Nanobody variants against a YcfA family protein

The nanobody covers a mixed surface on a YcfA family protein from Enterobacterales: the exposed side of a helix near the N terminus, an adjoining patch of hydrophobic and charged side chains, and a stretch near the C terminus. All structures and outcomes here are computed predictions, and none has been measured in an experiment.

Target sequence: MIFYKLIPLKYREVVRALANLGFEMKPKKGTSHEQWIKKEDGHKWVVTVDKSHAPFSRDLIKSMAKQAGMSAKRFHSLCKGTISCDEVLADGLSRD

Starting nanobody sequence: DVQLVESGGGLVQAGGSLRLSCAASGFIFELFIMYWGRQAPGKGREWVSGISGEGTGKAYASSVKGRFTISRDNAKNTLYLQMNNLKPEDTALYYCARVIILLSGGIKVYWGQGTQVTVSS

Predicted structure:
């Protein structure tokens, strides 16, 4: 059994992570597709989220993580809130 | 327009208690990690406590652990800091903050204006 397998993510878990990463949802017309957009260091990052495919499986998790510029493992952990909580809560004030 | 407004500071004798509040608006409060920080006279700003968006993850600086409790009421868009057994060393301007995780790693912290806490001996 491979313990590395990514547990499917709920829609709310993904949008919580995207919000914490500073993404904002662009309004869309008549579809379940959402574009979550962030500008960082002059780059525009776009993550496409299709609510109708939640819970999101491994391939969709990998795709969204790539669009967000990070590994699938890190993205999944941020969505579940386990690593982000420890990492961010303890990092403190020294970083801008 | 994001706003964070702290309140509940004041003058209190050592051993006393205060409860700070931070009213948040302009963002979906329940989704965000929030901090409390403080800045004592002549010192840099110090992280005090943090809480996850849903309120289940909490962390504290060692200097306040066991005396301070962070909490949030997501229905009221309000962050709290319950401060018990206050010491003169706790005298500082106390800030709440919204936390953004950077794609590059690390965080960006957006601080409020602060509320003064003064603990007399």
């Amino acid at each position: 059994m491979i313990f590395y397998k990514l547990i499917p993510l709920k829609y709310r878990e993904v949008v919580r992570a995207l919000a914490n990463l500073g993404f904002e949802m662009k309004p869309k017309k008549g579809t379940s597709h959402e574009q979550w957009i962030k500008k960082e260091d002059g780059h525009k990052w776009v993550v496409t989220v299709d609510k109708s495919h939640a819970p999101f499986s491994r391939d969709l998790i990998k795709s969204m993580a790539k669009q967000a510029g990070m590994s699938a493992k890190r993205f999944h952990s941020l969505c579940k809130g386990t690593i982000s909580c420890d990492e961010v809560l303890a990092d403190g004030l020294s970083r801008d | 327009d994001v706003q964070l407004v702290e309140s509940g500071g004041g003058l209190v004798q050592a051993g006393g208690s205060l409860r700070l509040s931070c009213a948040a608006s302009g963002f979906i409060f329940e989704l965000f990690i929030m901090y409390w920080g403080r800045q004592a006279p002549g010192k840099g700003r110090e992280w005090v406590s943090g809480i996850s968006g849903e309120g289940t993850g909490k962390a504290y600086a060692s200097s306040v652990k066991g005396r301070f409790t962070i909490s949030r009421d997501n229905a009221k868009n309000t962050l709290y800091l319950q401060m018990n057994n206050l010491k003169p060393e706790d005298t500082a301007l106390y800030y709440c903050a919204r936390v953004i995780i950077l794609l590059s790693g690390g965080i960006k912290v957006y601080w409020g204006q602060g509320t003064q806490v003064t603990v007399s001996s």

Numbering runs sequentially along each chain and follows no antibody scheme. At the start, the binder's CDR1 loop lies along the target helix bearing R16, A19 and N20, while CDR3 reaches target L21, F23, K38, E40 and W45. Each variant is made from, and compared with, the best design so far, called the working design.

With L102H in CDR3, the modelled complex seems just as tightly bound. Leucine rests against target E40, whereas histidine only grazes the target. Nearby, the backbone of binder L103 and S104 loses its hydrogen bonds to target E40, while the loop gains others to target R74 and D91. These changes may cancel, and L102 stays.

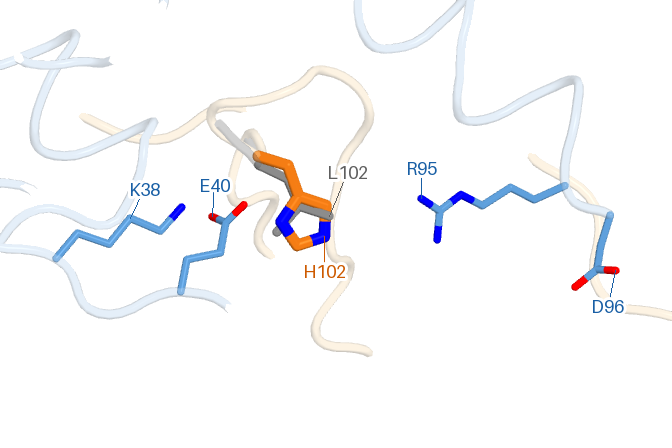
L102H beside target K38, E40, R95 and D96, with the old side chain gray, the new one orange and target residues blue. Throughout, dashed lines are the polar contacts of just the one model drawn; the description keeps to bonds found in a majority of the models.

Given G105V in CDR3, binding is expected to diminish. The glycine only brushes target R74, and the valine variant cannot be placed reliably on the target. The loop may need glycine's small size or backbone freedom, and the swap is dropped.

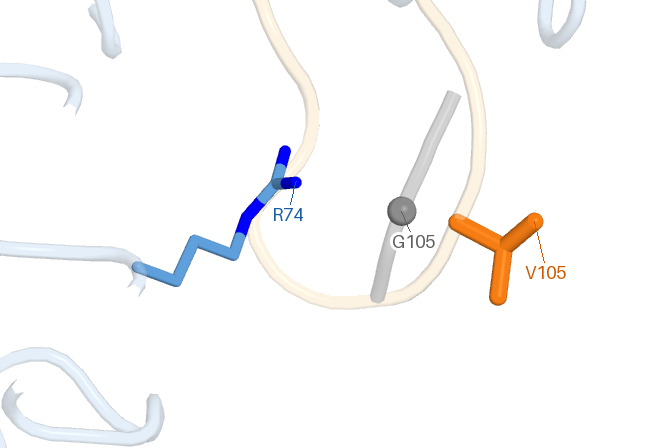
G105V with target R74.

With L103M in place in CDR3, predicted binding stays level. Like leucine, methionine nestles among target L21, F23, K38 and W45, though it trades contact with target E40 for A68 and M70. This largely hydrophobic pocket appears to accept either nonpolar chain, and L103 is retained.

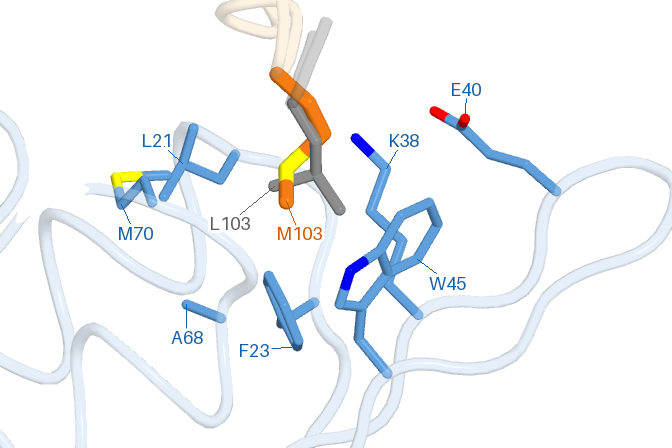
L103M among target L21, F23, K38, E40, W45, A68 and M70.

Under E30D in CDR1, computed affinity holds steady. The shorter acid preserves the salt bridge to target R12, which probably explains why so little changes. The working design keeps E30.

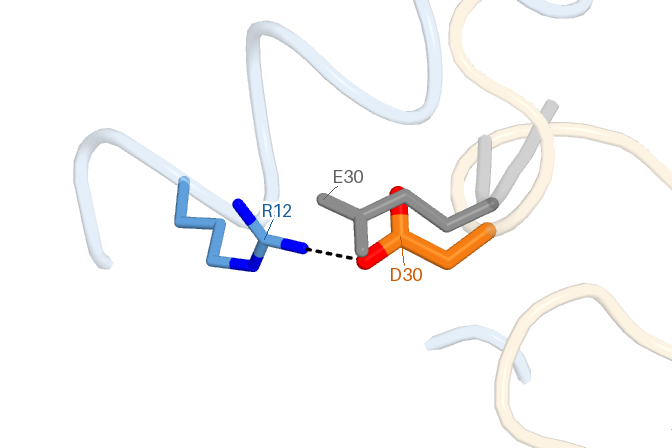
E30D with target R12.

As long as S104R is included in CDR3, the binder is predicted to outbind the working design. Serine hydrogen-bonds to target E40, while arginine forms salt bridges with both E40 and its neighbour D41. The backbone of binder L102 and L103 also gains hydrogen bonds to target R74. A long, positive side chain seems well matched to this acidic spot, and S104R is carried forward.

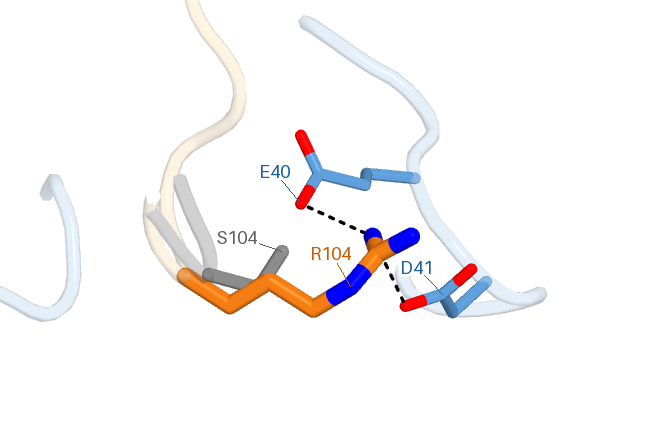
S104R with target E40 and D41.

Upon pairing L31I in CDR1 with G106Q in CDR3, the complex is predicted to form far less readily. Binder L31 lies against target R16 and A19, with a backbone hydrogen bond to N20, while binder G106 has no consistent partner. The variant gives no dependable arrangement, so the loss cannot be traced to particular contacts or to either swap. Both are discarded.

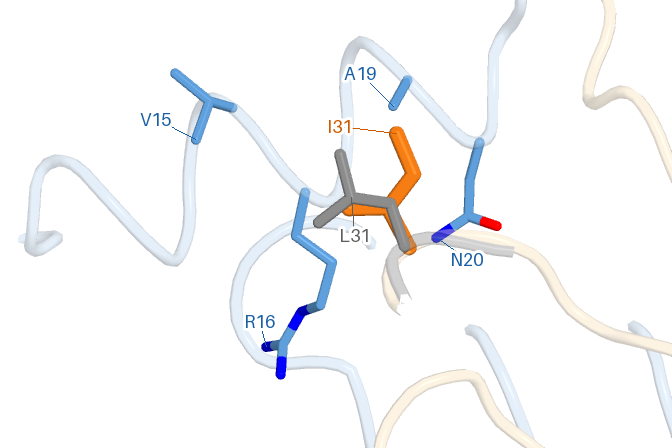
L31I, laid onto the earlier design's pose, with target V15, R16, A19 and N20.

With E54F in CDR2, the modelled complex seems about as tightly bound. The salt bridge to target R16 gives way to a ring lying against the same arginine, and binder F32 gains contact with target N20. The new packing may make up for the lost charge pair. E54 remains.

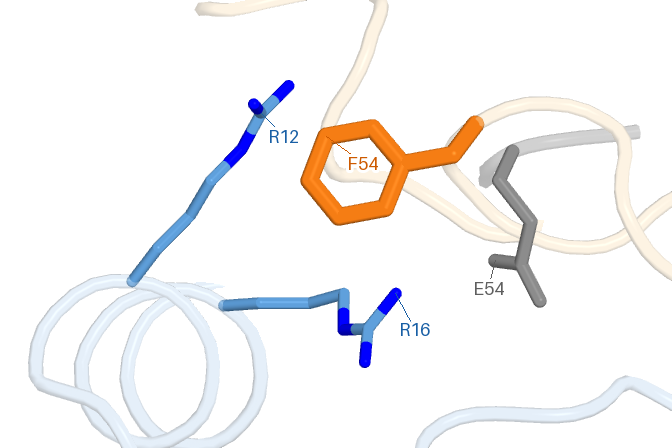
E54F with target R12 and R16.

Given L31S in CDR1 and G105A in CDR3, weaker binding is expected. Serine removes the nonpolar bulk that meets target R16 and A19, and alanine adds a methyl group where valine has already fared poorly. Either could be responsible, and the variant's position on the target is too uncertain to say more. Neither is kept.

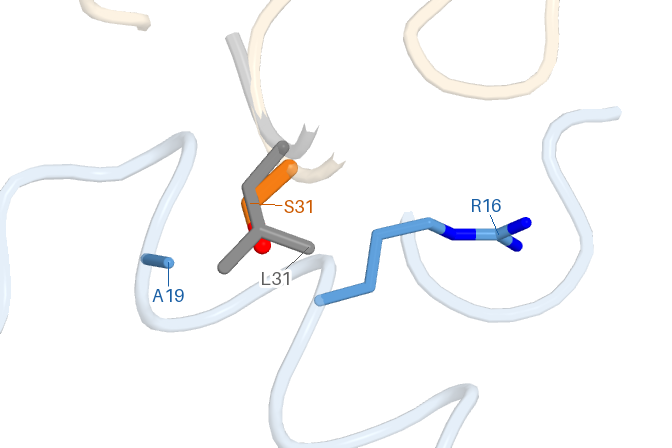
L31S with target R16 and A19.

With I101V in place in CDR3, predicted binding falls sharply. The isoleucine sits against target N20 and L21 and shares a main-chain hydrogen bond with N20. Valine is just one carbon smaller, yet no clear binding arrangement emerges. Lost reach is a possible cause, and I101 stays.

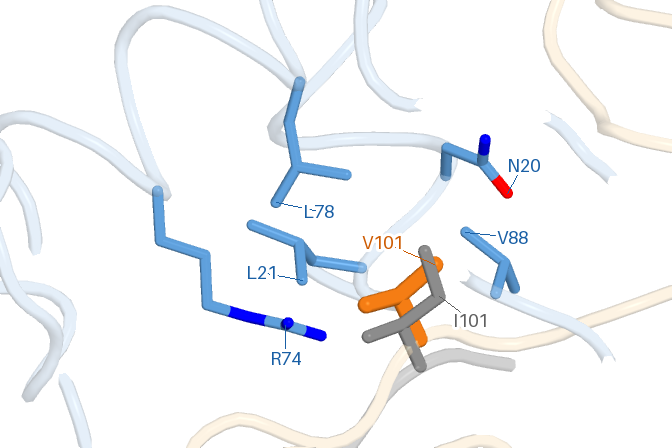
I101V with target N20, L21, R74, L78 and V88.

Under G105D, computed affinity goes down steeply. An acid might in principle pair with target R74, which the glycine skims, but the variant has no reliable placement. Together with the valine result, this suggests that this point in CDR3 accommodates side chains poorly. The glycine is kept.

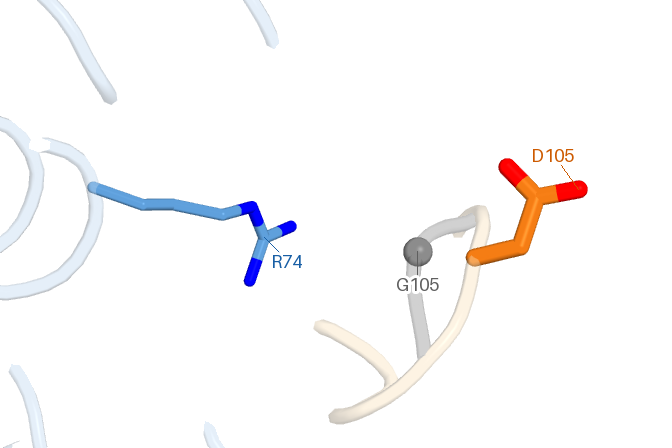
G105D with target R74.

As long as F32V is included in CDR1, the binder is predicted to outbind the working design by a wide margin. Phenylalanine touches target A19, while valine touches both A19 and N20, and the nanobody shifts on the target. Binder I28 now meets target W36, binder L31 reaches target V15, and binder R98 hydrogen-bonds to the backbone of target A19. The smaller side chain may let CDR1 settle more closely along the helix. F32V joins S104R in the working design.

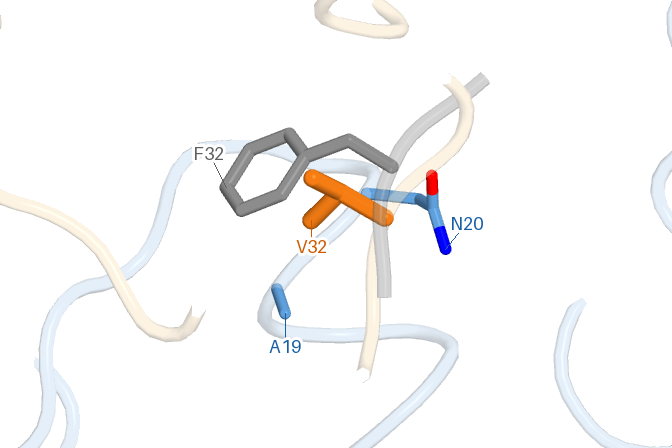
F32V with target A19 and N20.

Upon the swap I101Q, the complex is predicted to form as readily as before. Glutamine keeps the main-chain hydrogen bond to target N20 but loses isoleucine's packing against N20 and L21, and binder I100 picks up contact with target L21. The backbone bond may matter more than a hydrophobic side chain here, although the comparison with valine is imperfect because that variant lacks F32V. I101 is retained.

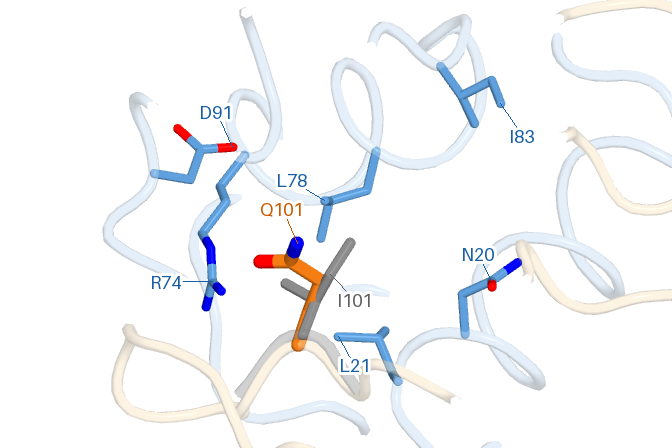
I101Q with target N20, L21, R74, L78, I83 and D91.

With L31W in CDR1, the modelled complex seems more loosely bound. Tryptophan keeps leucine's contacts with target V15, R16, A19 and N20. Elsewhere, binder E30 gains a salt bridge to target R12 and binder I107 loses touch with target G92. The contacts do not explain the decline, and the swap is dropped.

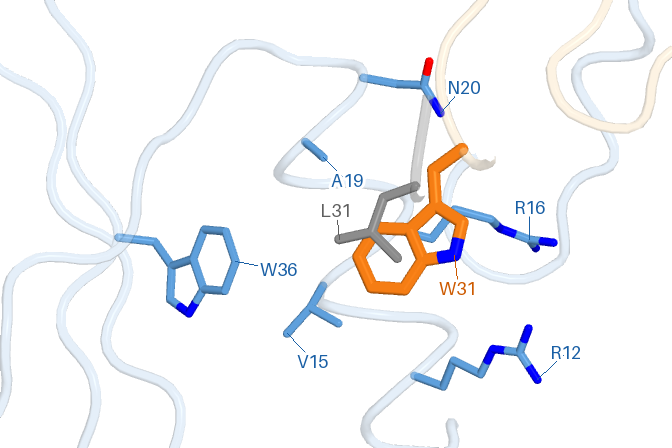
L31W with target R12, V15, R16, A19, N20 and W36.

Given V109P in CDR3, binding is expected to be essentially unaltered. Valine leans on target L93, which proline hardly reaches, and binder I28 parts from target W36. These contacts appear to contribute little. V109 stays.

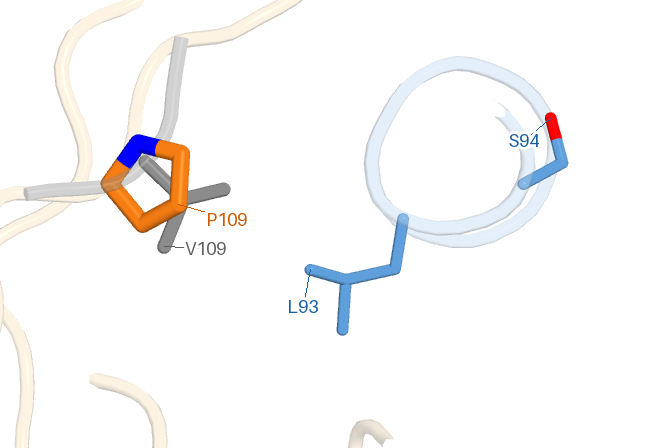
V109P with target L93 and S94.

With L31Y in place, predicted binding stays level. Tyrosine, like leucine, covers target V15, R16 and A19 and keeps the backbone hydrogen bond to N20. The site can therefore take a ring, though neither aromatic swap brings a benefit. L31 is kept.

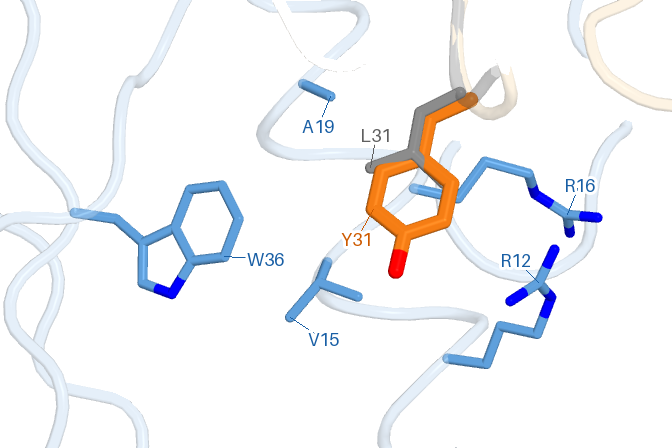
L31Y with target R12, V15, R16, A19 and W36.

Under G50L in CDR2 and I100L in CDR3, computed affinity holds steady. Binder G50 only grazes target C85, whereas L50 reaches target L89 and L93. Either side chain at binder position 100 rests on target G22. The nanobody shifts, with its I33 gaining contact with target V88 and its V32 losing contact with target N20. Gains and losses may balance, and neither swap is adopted.

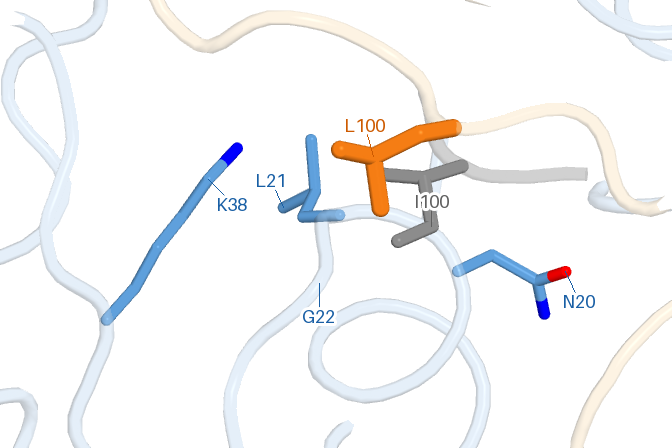
I100L with target N20, L21, G22 and K38.

As long as I33D in CDR1 and I107V in CDR3 are included, the binder is predicted to outbind the working design. Aspartate keeps isoleucine's backbone hydrogen bond to target N20 and its contact with target I83, and adds a salt bridge to R16 and a side-chain hydrogen bond to N20 on the target helix. Binder V107 gives up the contacts that I107 makes with target V88, G92 and L93, and the nanobody shifts again. The new polar bonds are a plausible source of the gain, but neither swap is tested alone. Both are carried forward.

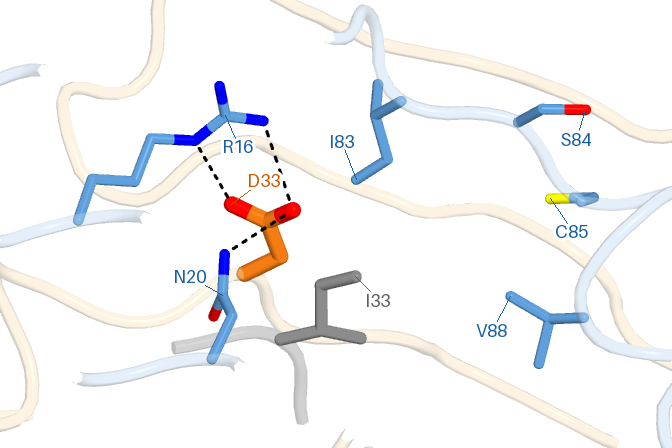
I33D with target R16, N20, I83, S84, C85 and V88.

Upon the swap V109E in CDR3, the complex is predicted to form about as readily. In the current arrangement neither valine nor glutamate holds a lasting contact with the target, which fits the outcome. Binder R104 loses its hold on target D41 at no evident cost. V109 remains.

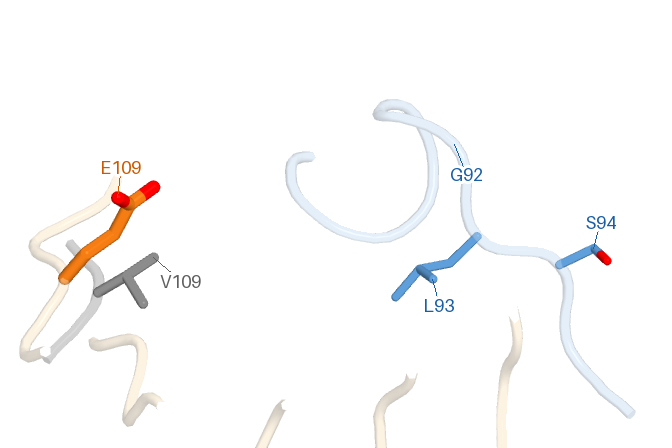
V109E with target G92, L93 and S94.

With V107K in CDR3, the modelled complex seems just as tightly bound. Lysine forms a salt bridge to target D91 where valine has no regular partner, while binder D33 and R104 lose some packing against target N20 and D41, respectively. The new charge pair may be too exposed to add much, or may be offset by those losses. V107 stays.

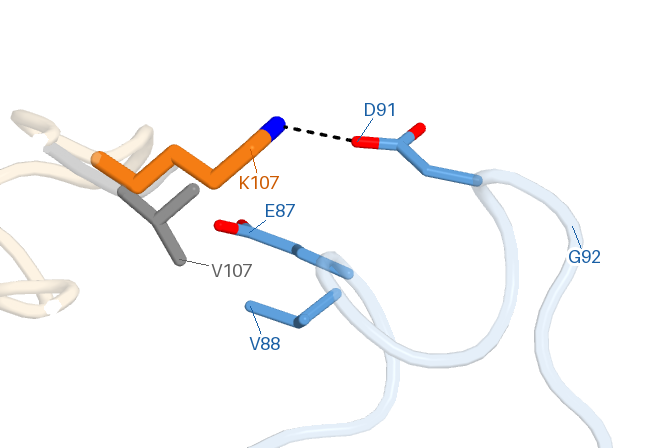
V107K with target E87, V88, D91 and G92.

The best design overall carries F32V, I33D, S104R and I107V. It is predicted to bind far better than the starting nanobody, and its interface is modelled with confidence.

Final nanobody sequence: DVQLVESGGGLVQAGGSLRLSCAASGFIFELVDMYWGRQAPGKGREWVSGISGEGTGKAYASSVKGRFTISRDNAKNTLYLQMNNLKPEDTALYYCARVIILLRGGVKVYWGQGTQVTVSS

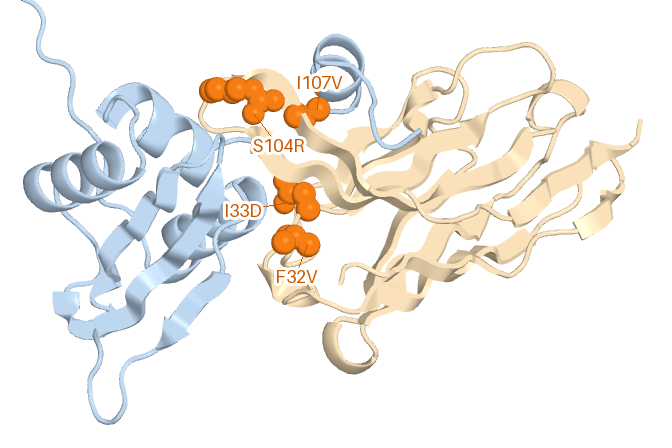
The whole final complex, with the target pale blue, the binder pale orange and the side chains that differ from the start as orange spheres.

Along the target helix, the predictions favor a binder with leucine or tyrosine at position 31 and a compact valine at 32, both over target A19. They also favor an aspartate at 33 facing target R16 and N20, with the caveat that it is assessed only alongside I107V. In CDR3, they favor isoleucine or glutamine at 101, holding the main-chain bond to target N20, leucine or methionine at 103 in the pocket formed by target L21, F23, K38 and W45, and arginine at 104 against target E40 and D41.

The predictions argue against replacing binder G105, shortening I101 to valine or placing tryptophan at 31, and against the pairs L31I with G106Q and L31S with G105A. Binder positions 30, 50, 54, 100, 102 and 109 tolerate the swaps tried without gain, as does lysine at 107, so an added contact or salt bridge does not by itself raise predicted affinity for this target.